The target was the carrier domain-containing protein from Marinilabiliales bacterium: MELLINDFISKIENEFDDVAPGSVKPETKFRDHFDWTSVNALVLFSMINVEYNVTLSAEDLHKSVTVEDLFNIIVSKTNNG

The starting nanobody, numbered sequentially along its chain, was: QVQLVESGGGSVQAGGSLRLSCAASGYTDSIPAVAWFRQAPGKGDERVAVISRPDGKTNYADSVKGRFTISQDNAKNTVYLQMNSLKPEDTALYYCASMTMDEGGFLTINWGQGTQVTVSS

The two are predicted to dock like this:
């Protein structure tokens, strides 16, 4: 099963109206790039849950800094279940 | 501890209406946001609607726009999903979720258990 970070980035850009296409990179710090509120955290969490069938913990979100950090957690949970 | 409890599910004929409730407890303040999801048999989860309680902003999945309305009751710390013009394809387990952020910036994810909605043709 192959997951692609560019697909994840596209899903992020489509989910947030305020995010310009092509503005998100793997090294993007999502707390700086997005207005980091409980609302936007819920939006990001829910997109990951729906699109990848992965439930992040609050700890996963807290310890993550970049978009790539989130993607690596998604890959890890998909491989190990 | 924050808990979310859904209610209002049931069986209804196509074209009918139901109102779901997501009641929150354990907050010292109001819930900042609530999202409704649904899980249909043989399909992936779908985000149905979200409401931001501070500004009242709402967002809907295209499949439910014009038929479903998310709203809130500040006195009861409860979020509602009014479902009108129901179709058989709306049959699903409906559940709510929220996040809260504490003073230190730590997130807590709160899930409801779900309430079943069945729409017969």
């Amino acid at each position: 099963m192959e997951l692609l970070i560019n697909d994840f980035i596209s899903k992020i850009e489509n989910e947030f109206d305020d995010v310009a296409p092509g503005s998100v990179k793997p090294e993007t710090k999502f707390r700086d790039h997005f207005d980091w509120t409980s609302v936007n955290a819920l939006v990001l969490f829910s997109m990951i849950n729906v699109e990848y069938n992965v439930t992040l913990s609050a700890e996963d979100l807290h310890k993550s800094v970049t978009v790539e950090d989130l993607f690596n957690i998604i890959v890890s949970k998909t491989n190990n279940g | 501890q924050v808990q979310l409890v859904e209610s209002g599910g049931g069986s209804v004929q196509a074209g009918g209406s139901l109102r779901l409730s997501c009641a929150a407890s354990g907050y010292t303040d109001s819930i900042p946001a609530v999202a409704w999801f649904r899980q249909a048999p043989g399909k992936g989860d779908e985000r149905v609607a979200v409401i931001s309680r501070p500004d009242g902003k709402t967002n809907y999945a295209d499949s439910v726009k014009g038929r479903f309305t998310i709203s809130q009751d500040n006195a009861k710390n409860t979020v509602y999903l009014q479902m009108n013009s129901l179709k058989p394809e709306d049959t699903a387990l409906y559940y709510c979720a929220s996040m809260t952020m504490d003073e230190g910036g730590f997130l807590t994810i709160n899930w409801g258990q779900g309430t079943q909605v069945t729409v017969s043709s």

Every structure and every change in binding I describe was computed, not measured.

The first step was I109L, in CDR3, and it tied with the starting design on predicted affinity. Neither version could be placed reliably on the target, so the starting sequence remained the working design.

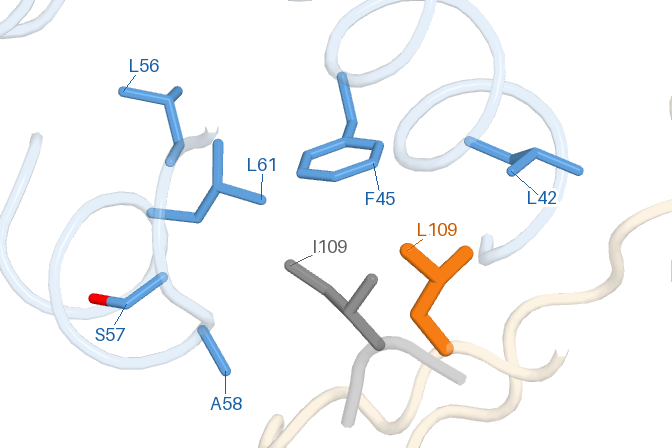
Here is I109L near target Leu42 and Phe45, with the old side chain gray, the new one orange and target residues blue. In every panel, a dashed line is a polar contact in that particular model; only those that persist from model to model count as bonds in the text.

For predicted binding, P32R+M99L+T108S+I109L was hugely beneficial, and it became the working design. A credible complex emerged: in CDR3, Leu99 lay against target Ser38 and Leu42, and Leu109 against target Phe45 and Ser46. Binder Arg32 and Ser108 only grazed the surface. The leucines plausibly suited this hydrophobic patch, but I couldn't credit any single mutation.

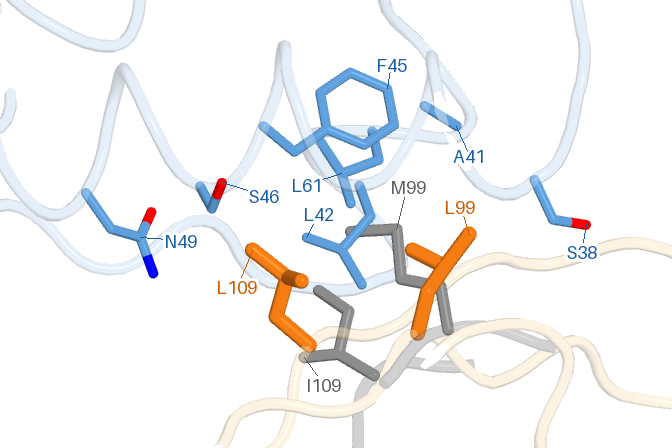
M99L and I109L are shown with target Ser38, Leu42, Phe45 and Ser46.

R32K, in CDR1, was likely detrimental to binding relative to the working design, so arginine stayed. Both positively charged side chains just brushed target Ser38, leaving the loss unexplained.

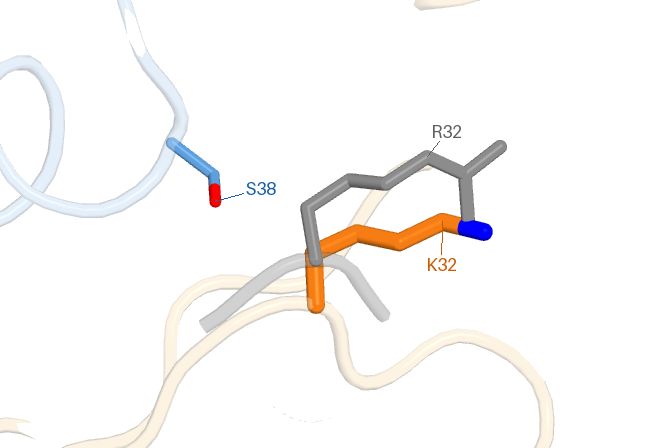
R32K is shown beside target Ser38.

As I read it, V34T+F106Y was a predicted gain for binding, and both mutations were kept. In CDR3, Tyr106 retained phenylalanine's contacts with target Ala58 and His62 and added Glu59, a polar neighbour that may have suited its hydroxyl. In CDR1, Thr34 skimmed target Leu42 as valine had, while binder Ala33 gained contact with target Val39. Either mutation could have been responsible.

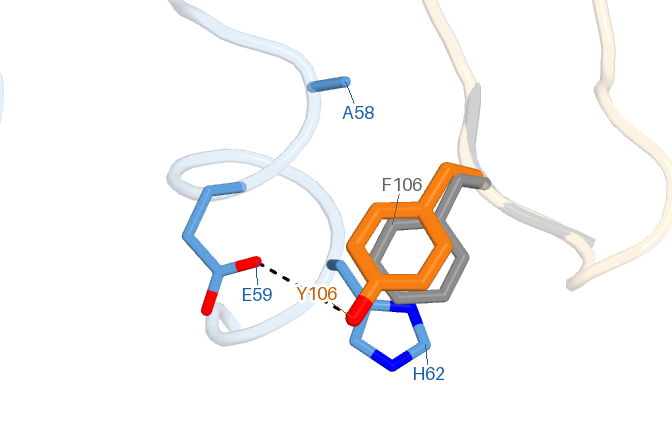
F106Y is shown with target Ala58, Glu59 and His62.

Y106D+S108T appeared detrimental to modelled binding and was dropped. Binder Asp106 held target Ala58 but lost Glu59 and His62, while Thr108 gave up serine's faint touch on that alanine. Perhaps aspartate was too short, or its charge unwelcome near the glutamate.

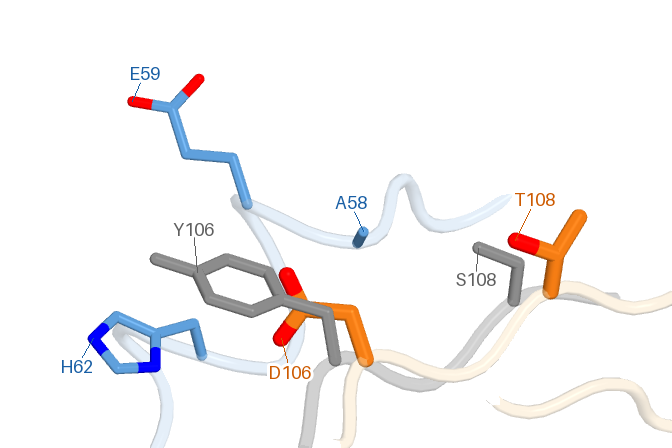
Y106D+S108T is shown with target Ala58, Glu59 and His62.

Here's what R32Y+S98M did: it lowered predicted affinity. Binder Tyr32 rested on target Ser38 and made a backbone hydrogen bond to it, and binder Ser52 bonded to it too. But Met98 lost serine's light contact with target Leu42, and binder Ala33 came off target Val39. The new bonds apparently didn't compensate, and neither mutation was kept.

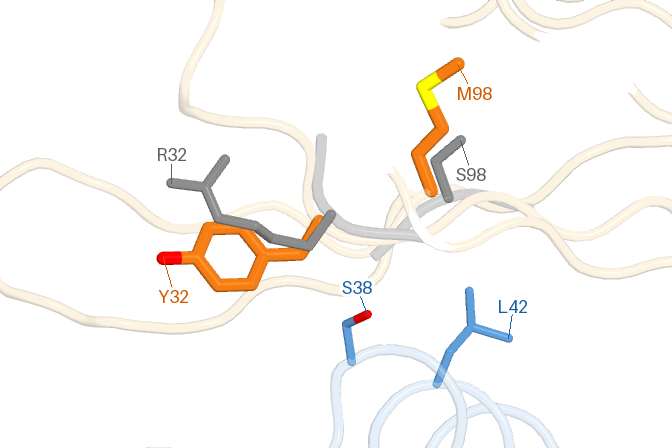
R32Y+S98M is shown with target Ser38 and Leu42.

Against the working design, R32H+A33Y+A35N+Y106N lost heavily on predicted affinity, and no reliable complex remained. In CDR1, Ala33 had nestled against target Ser38 and Val39, and Ala35 against target Leu42. Larger side chains may not have fitted there, though the binder also lost its Tyr106 ring.

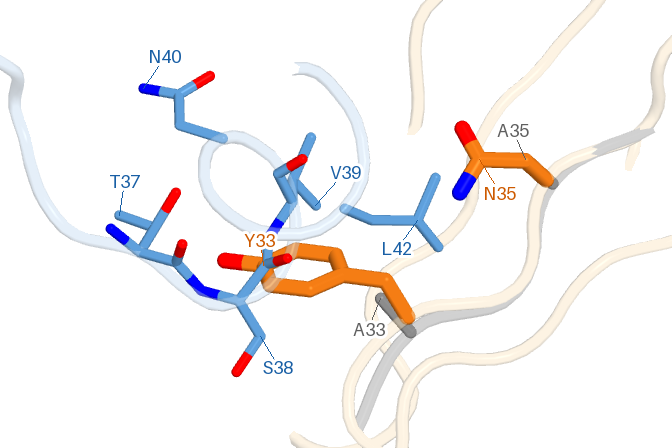
A33Y and A35N are laid onto the earlier design's pose, near target Ser38, Val39 and Leu42.

For computed binding, R32A+T34F+A35K+S52E was severely detrimental. This variant couldn't be placed with confidence either. Binder Thr34 and Ala35 had been next to target Leu42, and Ser52 next to target Val39, so I suspected that bulk and charge suited those hydrophobic neighbours poorly.

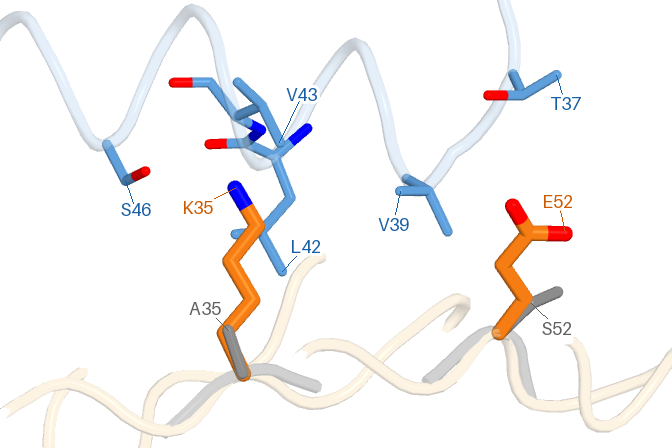
A35K and S52E are laid onto the earlier design's pose, near target Val39, Leu42 and Val43.

M101E, in CDR3, was expected to benefit binding, and it joined the working design. Neither methionine nor glutamate touched the target consistently, so the contacts offered no explanation.

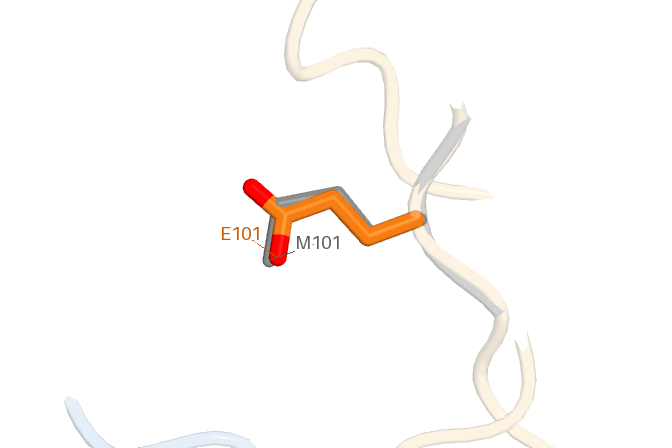
M101E is shown with no target residue close enough to draw.

To my eye, K57T was a non-event for predicted binding. This CDR2 position made no lasting contact with either side chain, and lysine stayed.

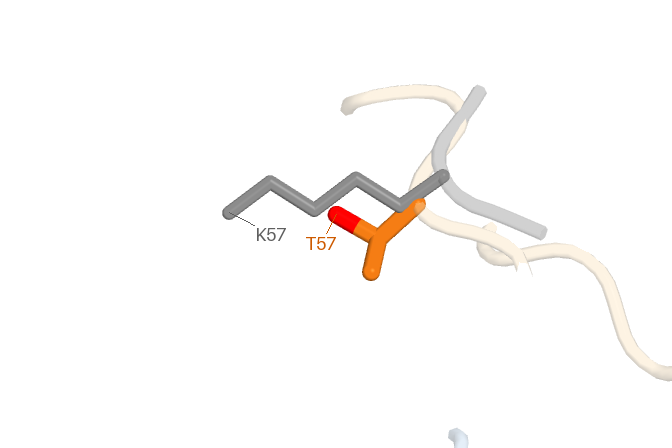
K57T is shown with no target residue in range.

T34S+A97W+L99I+S108N appeared highly detrimental to modelled binding. Binder Trp97 reached target Ser46 and Asn49, where alanine had only grazed Leu42, and Ile99 traded target Ser38 for Ala41 and Phe45. Meanwhile, binder Leu109 lost target Ser46, and framework Trp111 lost both Ser46 and Asn49. The new tryptophan may have displaced residues already serving that surface. The working design stood.

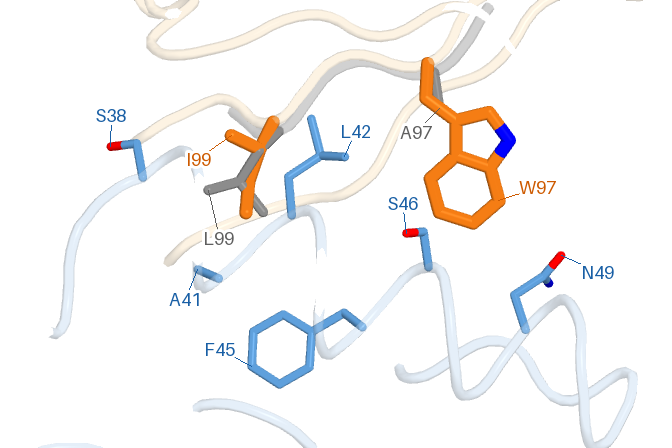
L99I and A97W are shown with target Ala41, Leu42, Phe45, Ser46 and Asn49.

What did S52G+K57T do? It left predicted affinity about the same and wasn't adopted. In CDR2, Gly52 brushed target Val39 just as serine had, and position 57 still had no steady partner.

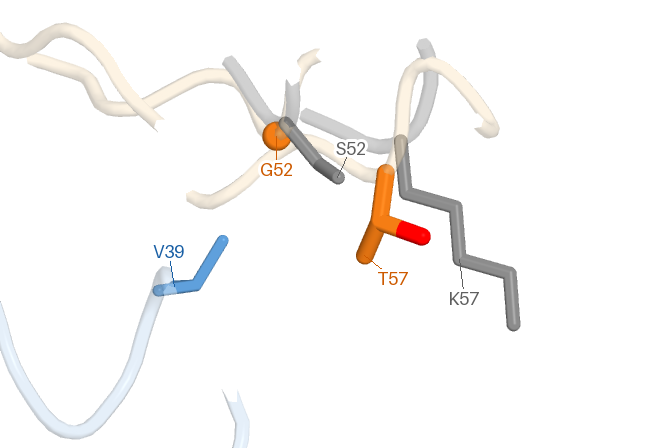
S52G+K57T is shown with target Val39.

The A33S+S98G+L99I+Y106L variant lost to the working design by a wide margin on predicted affinity. Yet binder Ser33 added hydrogen bonds to target Ser38 and the Val39 backbone, Ile99 picked up target Ala41, and framework Phe37 reached target Leu42. Against that, Leu106 kept only target His62, losing Ala58 and Glu59. Losing the ring, or loosening CDR3 with Gly98, may have outweighed the additions.

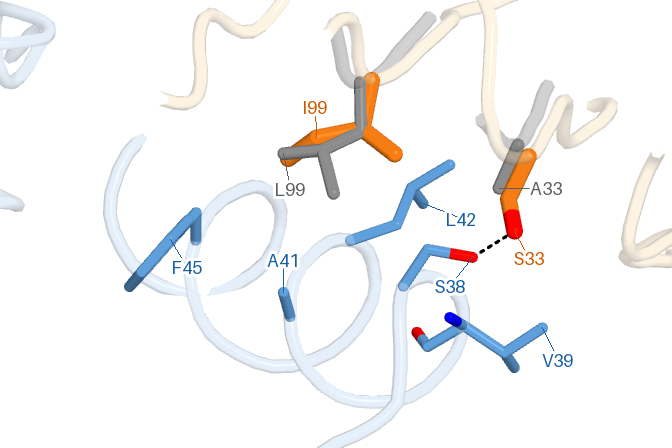
L99I and A33S are shown with target Ser38, Val39, Ala41 and Leu42.

For predicted binding, G104Y was neutral and was left behind. This CDR3 glycine had lightly touched target His62, while tyrosine, for all its size, found no stable contact.

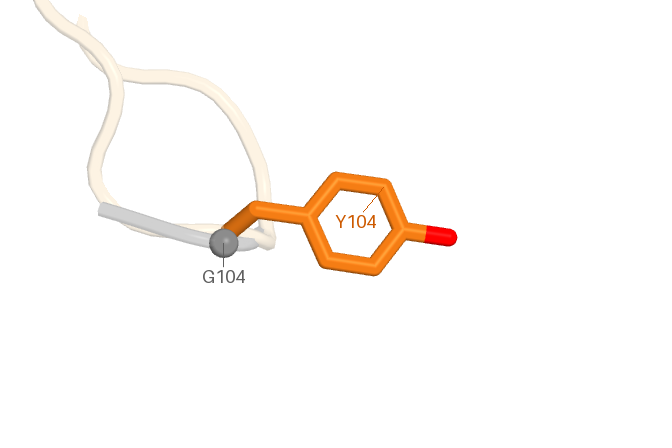
G104Y is shown with no target residue near enough to include.

V50L+S98N+S108G+L109K was expected to be very detrimental to binding, and it yielded no dependable complex. Binder Val50 had leaned on target Val39, and Leu109 on target Phe45 and Ser46. Putting a charged lysine against that phenylalanine was one plausible cause, though the other mutations could have contributed.

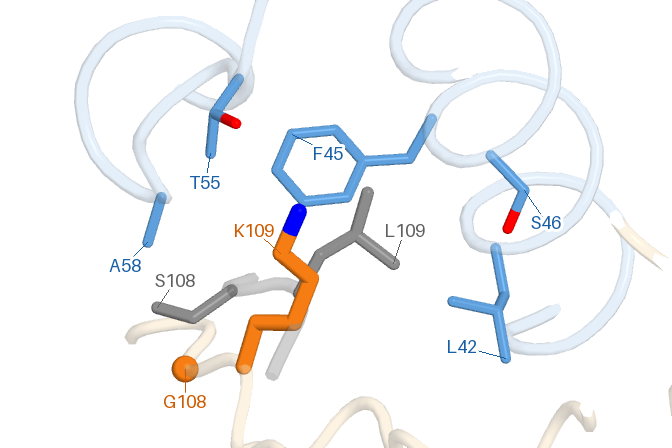
L109K and S108G are laid onto the earlier design's pose, near target Phe45, Ser46 and Ala58.

As I saw it, G104T made little difference to computed binding, so glycine stayed. Like tyrosine, threonine lost the glancing contact with target His62, suggesting that this contact mattered little.

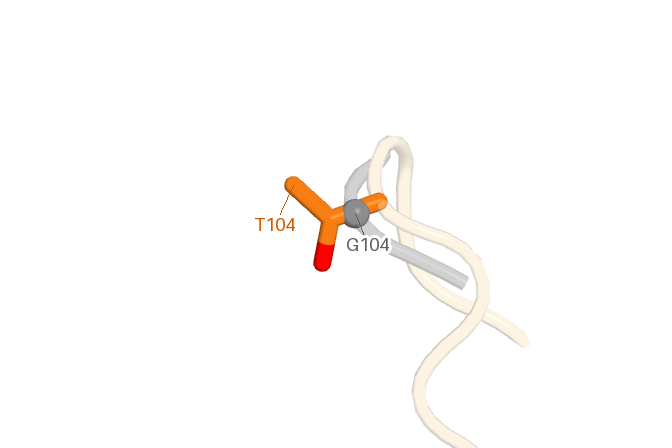
G104T is shown with no target residue within drawing distance.

V50I+S98A+L99Y+L107F appeared strongly detrimental to predicted binding and was discarded. Binder Tyr99 added target Ala41 and Phe45 to leucine's contacts. Binder Leu107 had skimmed target Trp36, Ala41, Phe45, Ala58 and Leu61, whereas Phe107 settled against target Arg31, Leu61 and His62. The backbone of binder Gly105 also hydrogen-bonded to that histidine. The larger rings may have shifted CDR3 unfavorably, but the contacts didn't clearly explain the loss.

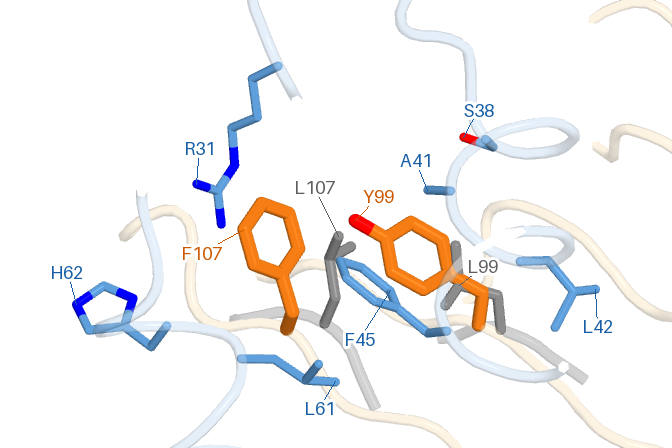
L99Y and L107F are shown with target Arg31, Leu42, Phe45, Leu61 and His62.

Here's what S52G did alone: it kept predicted affinity essentially unchanged. The light contact with target Val39 survived without the side chain, and serine was retained.

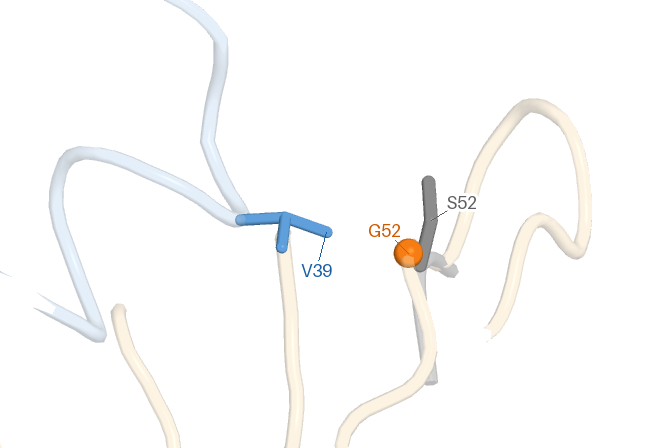
S52G is shown beside target Val39.

The best design overall therefore carried P32R+V34T+M99L+M101E+F106Y+T108S+I109L. It was predicted to bind far better than the start, with moderate confidence in its modelled interface.

Its sequence was: QVQLVESGGGSVQAGGSLRLSCAASGYTDSIRATAWFRQAPGKGDERVAVISRPDGKTNYADSVKGRFTISQDNAKNTVYLQMNSLKPEDTALYYCASLTEDEGGYLSLNWGQGTQVTVSS

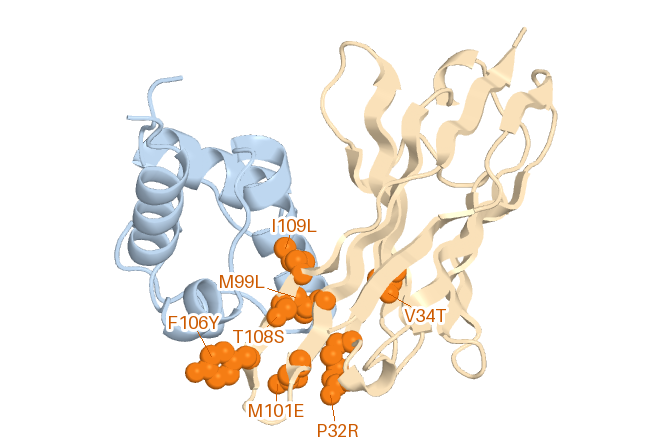
The whole final complex has the target in pale blue and the binder in pale orange, with side chains that differ from the start as orange spheres.

So what did this target want from a binder? The predictions favored hydrophobic cover for its helical surface around Val39, Leu42 and Phe45, supplied by small alanines at binder positions 33 and 35, valine at 50, and leucines at 99 and 109. They also favored tyrosine at 106, against target Ala58, Glu59 and His62. The framework took part too: Phe37 met target Ser46 and Val50, Asp45 met target Val50, Trp111 covered target Ser46 and Asn49, and Arg47 lay on target Val43 and formed a salt bridge with Glu15. Binder Arg32 and Glu101 were preferred for reasons the contacts didn't reveal, while positions 52, 57 and 104 tolerated the single mutations tried.

The predictions disfavored variants that put bulk or charge at binder positions 33 and 35, large rings at 97, 99 and 107, lysine at 109, or a non-aromatic residue at 106. Those mutations all came in combinations, so each warning is tentative. And extra contacts, even hydrogen bonds, were no guarantee of better predicted binding when existing packing was disturbed.